The target is the phosphocarrier protein HPr.

Target sequence: MKKFNYIIKDQIGIHARPASLLVKKAQKYESKVTIESKGESSDAKKLMAVLSMGIKCGDEVIITIEGNDENQVYTELPNFFSEHL

Starting nanobody, numbered sequentially along the chain: QVQLVETGGGLVQPGGSLRLSCTASGFTFIILSEKWVRQAPGKGLEWLSGIELVSRYITYADSVKGRFTISRDNAKNTLYLQMNSLQPDDTAVYFCAADVLILDDDTDTEYVFEYWGQGTQVTVSS

The predicted pose of the binder on its target:
């Protein structure tokens, strides 16, 4: 199991466009990917669940990764956040 | 598959007001977000305001904050931009745009596309 956190820098937060990109990227991995913020957690592979979290600019998210390819996900997924969020 | 149509543009004197409308229509779709963008003569696109429909989060560009108000009538599937205290440098073509979720029932696949209206001209002049 791997974990990392990120503080959202996008001024609109995790909104429709970056959320759809995140979900598509997460869906390509075998590992379970969970996004947590403010005591709520959701499957990062499900678009409406991610959008419904209401994650805003400045919010901290915690990403939990568990599975056979978790080391690859842990290396790659933080780059997605820095590039898009 | 989804069509956005803007209305409400026109000629107005400096200091005046206009309300723009943008109505979405089409087959089986879910709007995730909407925005207003303008293009002044000889200039690039300038984002003005947006609304995220799931969170109901609203944002404005600093250049229009306090003068412009975005709102939505969900029953009519219509986005509005109320523009007050208009000045000559607000002259532009105004576009609405939306990020729209399309579900492919056959593959259970979600697609998100960006749709744009044709634009409506706003001219602020004496």
């Amino acid at each position: 199991m791997k974990k990392f956190n990120y503080i959202i820098k996008d001024q609109i937060g995790i909104h429709a466009r970056p959320a759809s990109l995140l979900v598509k990227k997460a869906q390509k991995y075998e590992s379970k990917v969970t996004i947590e913020s403010k005591g709520e957690s959701s499957d990062a592979k499900k678009l409406m669940a991610v959008l419904s979290m209401g994650i805003k600019c400045g919010d901290e998210v915690i990403i939990t990764i568990e599975g056979n390819d978790e080391n690859q996900v842990y290396t790659e997924l933080p780059n997605f956040f820095s590039e898009h969020l | 598959q989804v069509q956005l149509v803007e209305t409400g543009g026109g000629l107005v004197q400096p200091g005046g007001s206009l309300r723009l409308s943008c109505t979405a229509s089409g087959f089986t779709f879910i709007i995730l977000s909407e925005k207003w963008v303008r293009q002044a003569p000889g200039k690039g696109l300038e984002w003005l305001s947006g609304i995220e429909l799931v969170s109901r989060y609203i944002t404005y560009a600093d250049s229009v904050k306090g003068r412009f108000t975005i709102s939505r009538d969900n029953a009519k599937n219509t986005l509005y931009l109320q523009m007050n205290s208009l000045q000559p440098d607000d002259t532009a073509v105004y576009f609405c745009a939306a990020d729209v979720l399309i579900l492919d029932d056959d593959t259970d696949t979600e697609y998100v596309f960006e749709y744009w209206g044709q634009g409506t001209q706003v001219t602020v002049s004496s």

Nothing here is measured: the structures are computed, and each effect on binding is judged from how a prediction model scores the interface.

What does Glu52→Val do? In the binder's CDR2 loop, Glu52 rests against HPr's His15 and hydrogen-bonds to the backbone of its Ala16.

Result: The variant is predicted to bind more weakly than the starting design, which remains the baseline. The model cannot place it reliably, perhaps because valine's side chain cannot make that hydrogen bond.

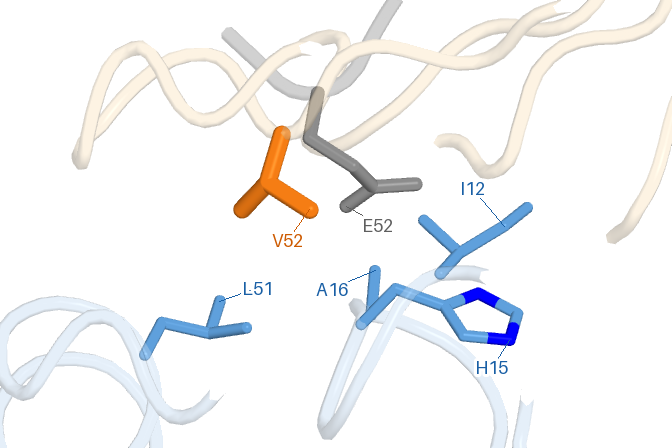
Glu52→Val near HPr's Ile12, His15, Ala16 and Leu51, with the old side chain gray, the new one orange and target residues blue. Dashes in these pictures mark polar contacts in a single prediction; the text follows the consensus of the predictions, so the two can differ.

How does Leu32→Ile fare? The binder's Leu32, in CDR1, nestles against Ala16 and Leu51 of HPr.

Result: This swap is predicted to be deleterious, and the binding geometry becomes uncertain. Isoleucine is just as large and greasy but branches closer to the backbone, so shape seems to matter here.

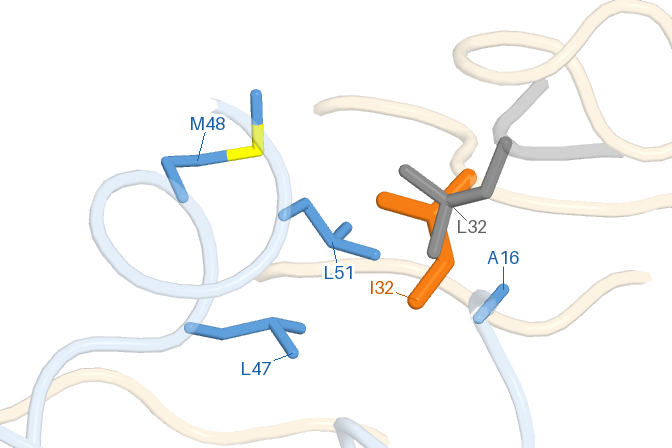
Leu32→Ile beside HPr's Ala16, Leu47, Met48 and Leu51.

What about Ser33→Asn, next door in CDR1? The serine only grazes the target's Ala16.

Result: The variant is inferior by the score, with no dependable model of the complex. A residue that makes little contact may still sit where there is little spare room.

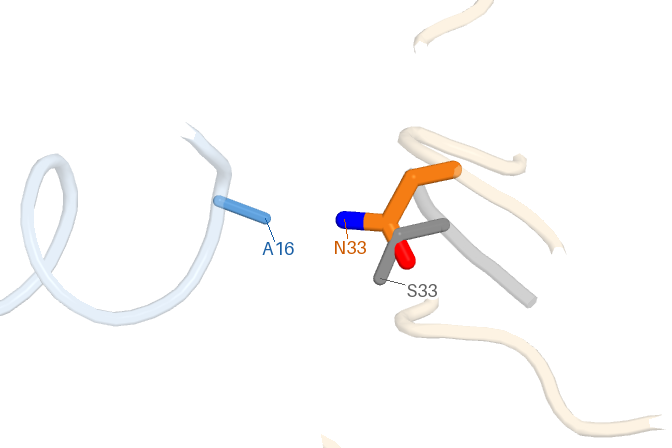
Ser33→Asn next to HPr's Ala16.

What happens with Val112→Tyr? This CDR3 valine lies against HPr's Ser20.

Result: The swap is predicted to be neutral and is not kept. Tyrosine touches the target's Ser20, Lys24 and Leu47. Elsewhere, binder Leu101 meets HPr's Met48, and binder Glu110 hydrogen-bonds to the backbone of HPr's Leu47. A broader footprint does not automatically make a better design.

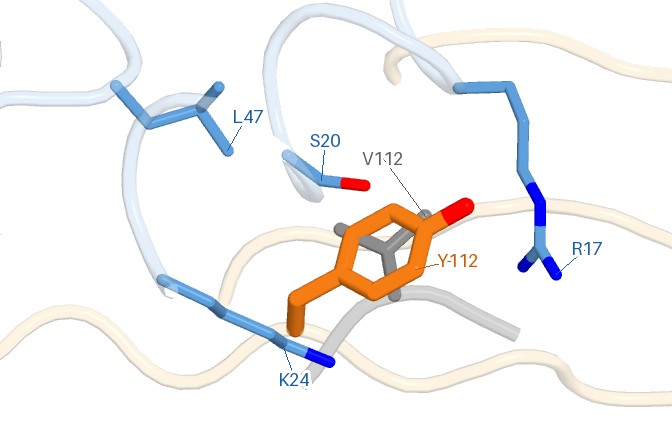
Val112→Tyr with HPr's Arg17, Ser20, Lys24 and Leu47.

What is the effect of Ser55→Asp? In CDR2, Ser55 makes only glancing contact with HPr's Gly54.

Result: Weaker binding is predicted, and the variant has no convincing placement. One possible cost is bringing a negative charge to the interface without a partner for it.

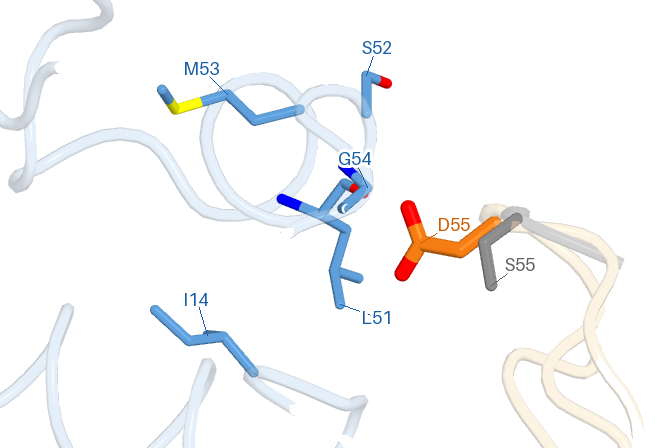
Ser55→Asp overlaid on the baseline's pose, near HPr's Ile14, Leu51, Ser52, Met53 and Gly54.

Does Val54→Ile change anything? The CDR2 valine sits against the target's Leu51 and Ser52.

Result: The variant is probably inferior by the score, so valine stays. The extra carbon might crowd the target helix, but the modelled complex is too uncertain to show that.

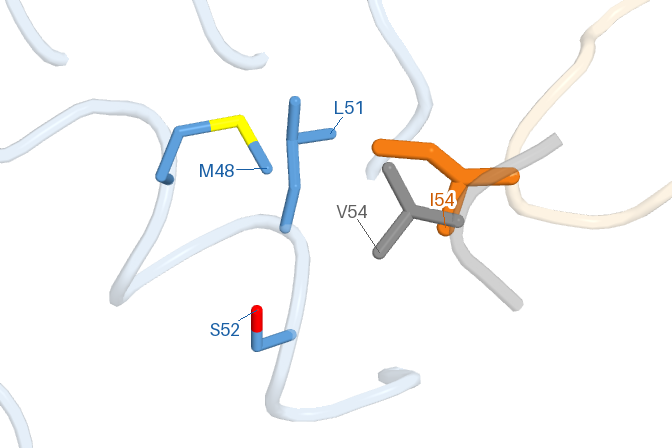
Val54→Ile beside HPr's Met48, Leu51 and Ser52.

How does the binder take Ser33→Pro? This again replaces the serine that brushes HPr's Ala16.

Result: Proline is predicted to be damaging, and no trustworthy arrangement emerges. Its ring restricts the backbone and could distort CDR1 right beside the binder's Leu32.

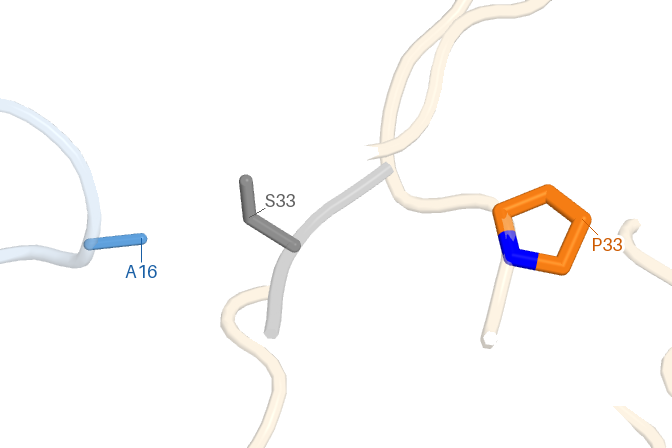
Ser33→Pro superimposed on the baseline's pose, with HPr's Ala16.

And Ser33→Glu? A long acidic side chain replaces the small one at the edge of the target's Ala16.

Result: The variant is predicted to bind more weakly, with its contacts unresolved. Three quite different replacements all trail serine, which suggests that its small size or its hydroxyl suits this spot.

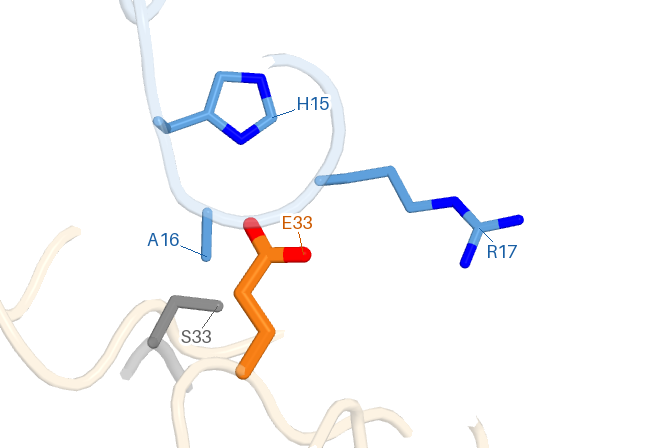
Ser33→Glu near HPr's His15, Ala16 and Arg17.

What comes of Glu52→Thr? The glutamate is the one that contacts His15 and the Ala16 backbone on HPr.

Result: By the score, threonine is inferior, and the model is unsure how the variant docks. Threonine can hydrogen-bond, but like valine it is short and uncharged, so glutamate's reach or its carboxylate is probably what counts.

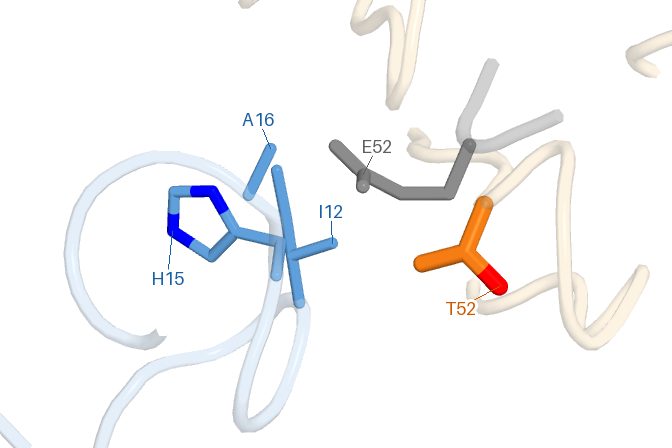
Glu52→Thr with HPr's Ile12, His15 and Ala16.

Where does Asp99→Ser lead? In CDR3, Asp99 forms a salt bridge with the target's Arg17.

Result: The swap is predicted to be deleterious and leaves the complex poorly defined. Serine presumably gives up the charge pairing while offering too little surface in return.

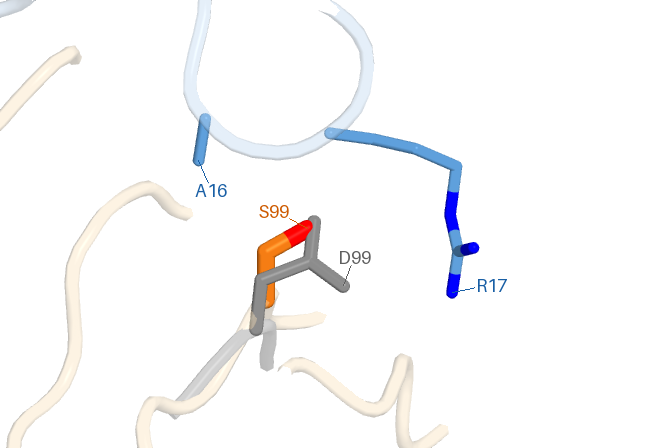
Asp99→Ser beside HPr's Ala16 and Arg17.

What does Thr59→Tyr do? This CDR2 threonine just reaches HPr's Ile12.

Result: Tyrosine is predicted to be tolerated, ranking about level with the baseline, and is not adopted. The variant's placement is unreliable, so contacts cannot explain the tie.

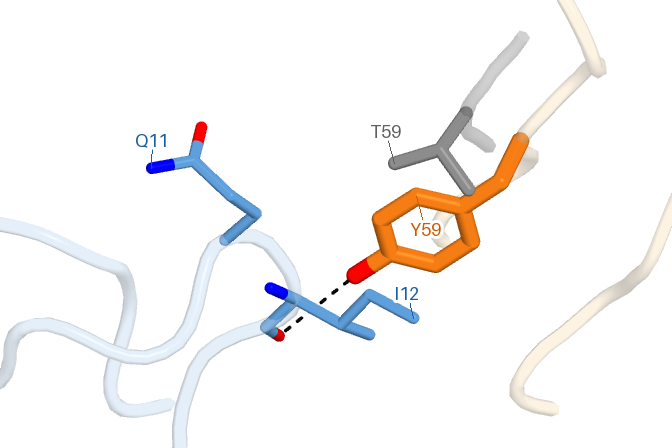
Thr59→Tyr near HPr's Gln11 and Ile12.

How does Ser55→Val compare? It replaces the CDR2 serine that skims the target's Gly54.

Result: The variant is predicted to bind far more tightly and becomes the baseline. Val55 presses against HPr's His15. In CDR3, Leu101 gains contact with the target's Met48, while Glu110 leans on the target's Leu47 and hydrogen-bonds to its backbone. Similar CDR3 contacts bring no benefit with Val112→Tyr, so the likelier cause is local: a compact nonpolar group may suit the histidine ring better than serine or aspartate does.

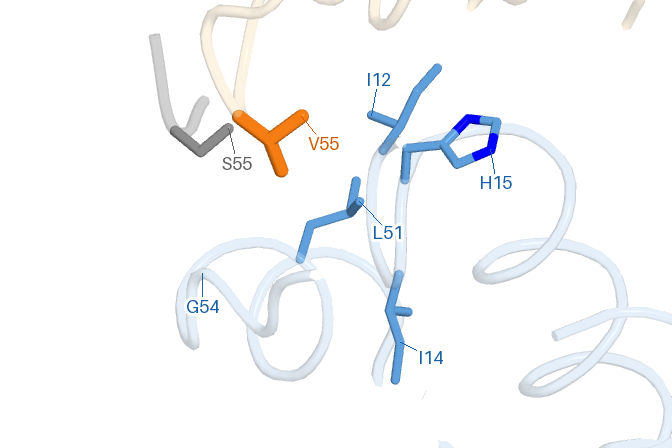
Ser55→Val among HPr's Ile12, Ile14, His15, Leu51 and Gly54.

With Val55 in place, what does Leu32→Val do? The leucine still contacts HPr's Ala16 and Leu51.

Result: This variant is far inferior by the score. Val32 nevertheless touches Ala16, Leu47 and Leu51 on HPr, and the binder's Glu52, Leu101 and Asp108 add contacts with target Ala16, Leu47 and Lys46, respectively. Those contacts do not explain the drop. Since isoleucine also loses, branching next to the backbone may fit this position poorly.

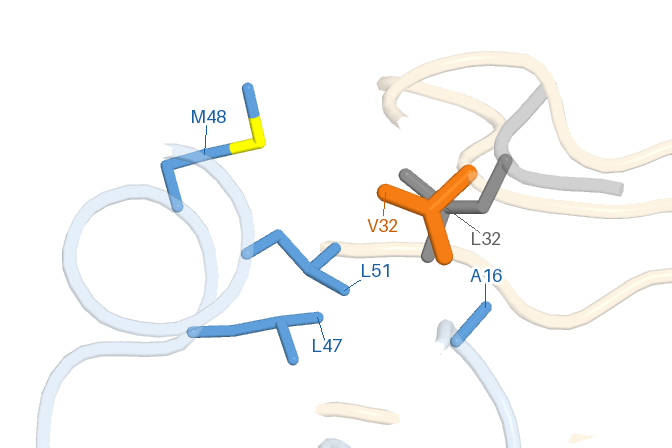
Leu32→Val with HPr's Ala16, Leu47, Met48 and Leu51.

What about Val54→Pro? In the current baseline, this valine rests on the target's Met48 and Leu51.

Result: Proline is predicted to be severely damaging, and the model finds no clear way to seat the binder. It may bend CDR2 and displace the neighboring Glu52 and Val55.

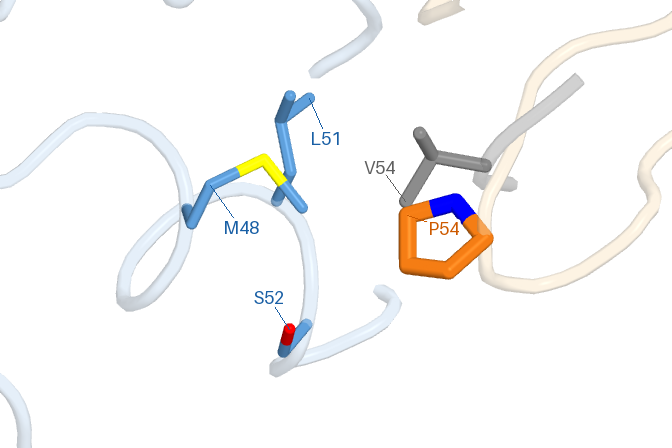
Val54→Pro near HPr's Met48, Leu51 and Ser52.

What follows from Asp99→Pro? The binder's aspartate is still paired with Arg17 of HPr.

Result: Much weaker binding is predicted, without a credible docked structure. Proline removes the charge, as serine does, and probably also strains the base of CDR3.

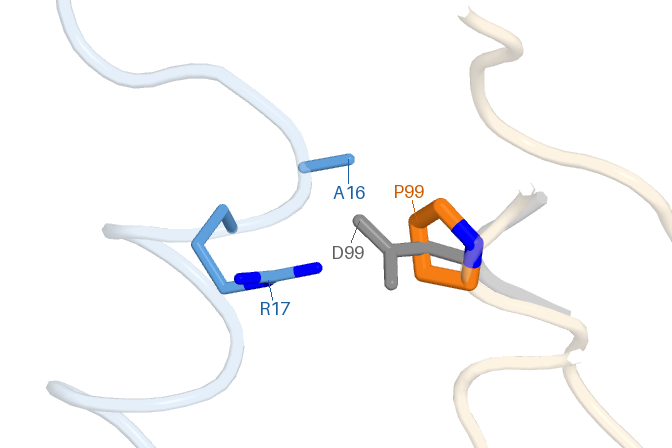
Asp99→Pro laid over the baseline's pose, beside HPr's Ala16 and Arg17.

How does Asp99→Phe fare? An aromatic ring replaces the same salt-bridge partner of the target's Arg17.

Result: The swap is predicted to be advantageous and joins Val55 in the baseline. Phe99 lies across HPr's Ala16, Arg17 and Ser20, while binder Val112 loses its contact with that serine. Arginine offers a long chain and a flat end as well as a charge, so a broad ring can plausibly repay the lost salt bridge where serine and proline cannot.

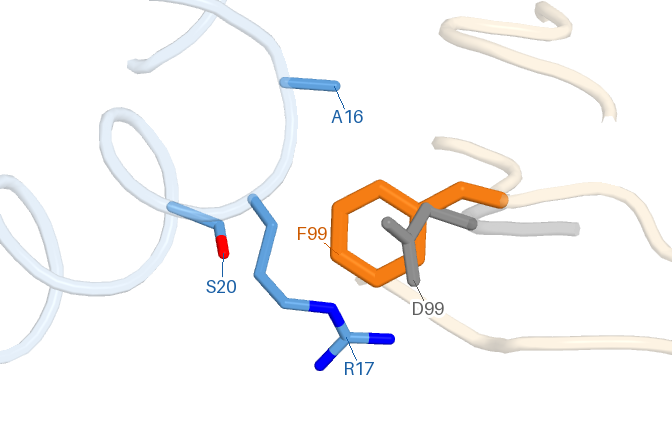
Asp99→Phe with HPr's Ala16, Arg17 and Ser20.

What happens with Tyr57→Leu? This CDR2 tyrosine leans against HPr's Ile12.

Result: The variant is predicted to bind more weakly and is set aside. Leucine still touches that isoleucine, so the loss may reflect a poorer fit than a flat ring provides.

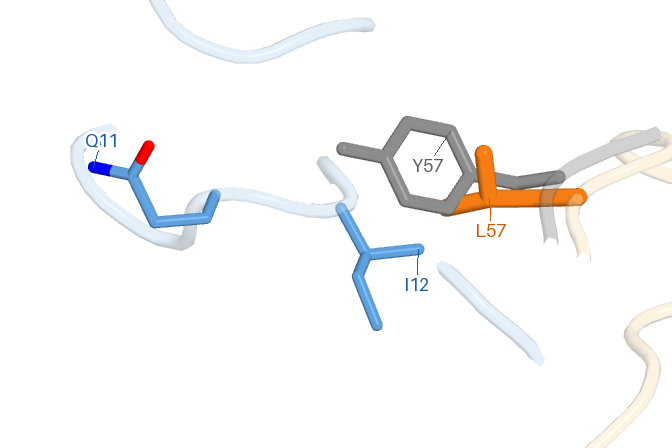
Tyr57→Leu beside HPr's Gln11 and Ile12.

What is the effect of Glu114→Asp? The CDR3 glutamate makes a salt bridge to the target's Arg17.

Result: Aspartate is superior by the score and is carried forward. The salt bridge persists, so the contacts alone do not account for the gain. A shorter, less flexible side chain may give up less freedom when it pairs with the arginine.

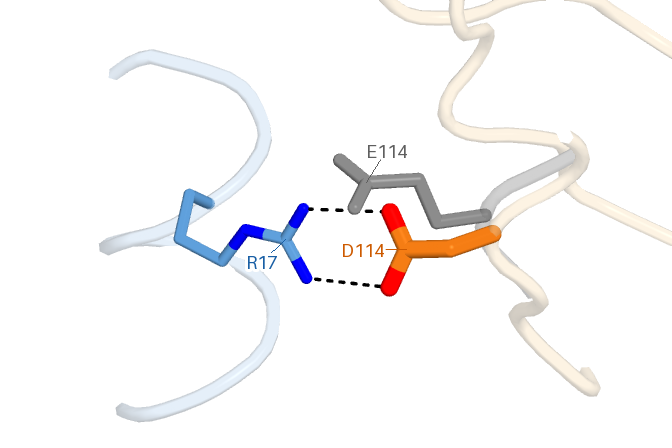
Glu114→Asp next to HPr's Arg17.

How does Tyr57→Phe compare? In this baseline, the tyrosine touches HPr's Ile12 and also hydrogen-bonds to its Gln11.

Result: The swap is predicted to be neutral, and tyrosine stays. Phenylalanine keeps the Ile12 contact without the hydrogen bond. Taken with the leucine variant, this suggests that the ring matters more than the hydroxyl.

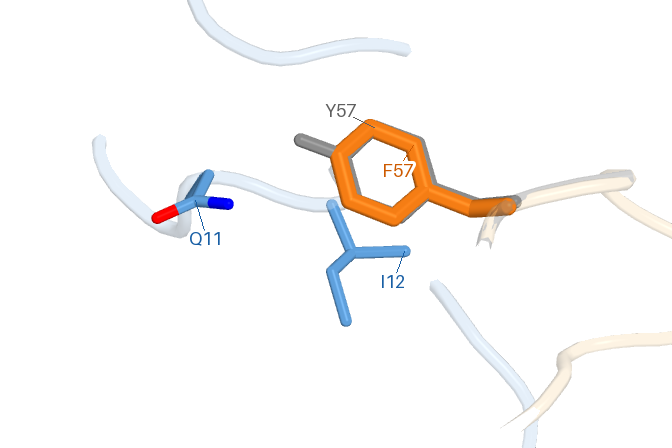
Tyr57→Phe near HPr's Gln11 and Ile12.

The best design overall carries Ser55→Val/Asp99→Phe/Glu114→Asp. It is predicted to bind far more tightly than the starting nanobody, and its interface is modelled with confidence.

Final sequence: QVQLVETGGGLVQPGGSLRLSCTASGFTFIILSEKWVRQAPGKGLEWLSGIELVVRYITYADSVKGRFTISRDNAKNTLYLQMNSLQPDDTAVYFCAAFVLILDDDTDTEYVFDYWGQGTQVTVSS

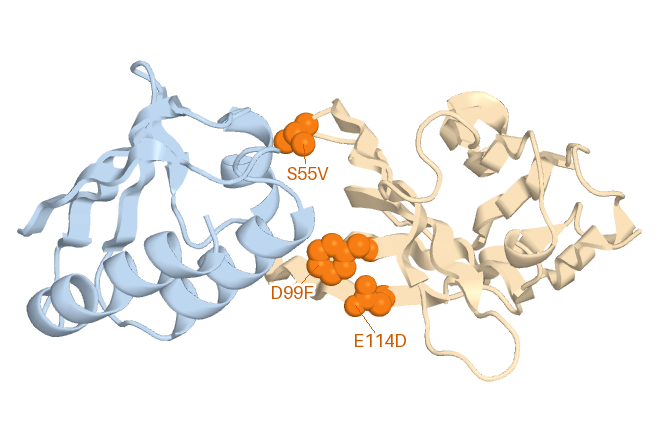
The whole final complex, with HPr pale blue, the binder pale orange and the side chains changed by Ser55→Val/Asp99→Phe/Glu114→Asp as orange spheres.

So what does HPr want from a binder? Around its His15, Ala16 and Leu51, the predictions favor closely fitted nonpolar side chains: leucine at binder position 32 and valines at 54 and 55, with Val55 bringing the largest gain. They also favor a glutamate at 52, long enough to hydrogen-bond to the target's His15 and Ala16 backbone. At HPr's Arg17, the preferred combination is an aromatic ring at binder position 99 and a short acid at 114. Another ring at 57, either tyrosine or phenylalanine, suits the target's Ile12.

In the final model, the binder's Leu101, Asp108 and Glu110 also hold HPr's Lys46 to Met48 stretch through packing, backbone hydrogen bonds and a salt bridge, while binder Lys35 sits near the like charge of target Arg17. No swap tests these binder positions, so their importance is unknown.

The predictions argue against isoleucine or valine at binder position 32, short uncharged residues at 52, aspartate at 55, leucine at 57, serine at 99, larger replacements for Ser33, and proline at 33, 54 or 99. They appear to reward the shape and chemistry of a few well-placed side chains more than the sheer spread of contacts.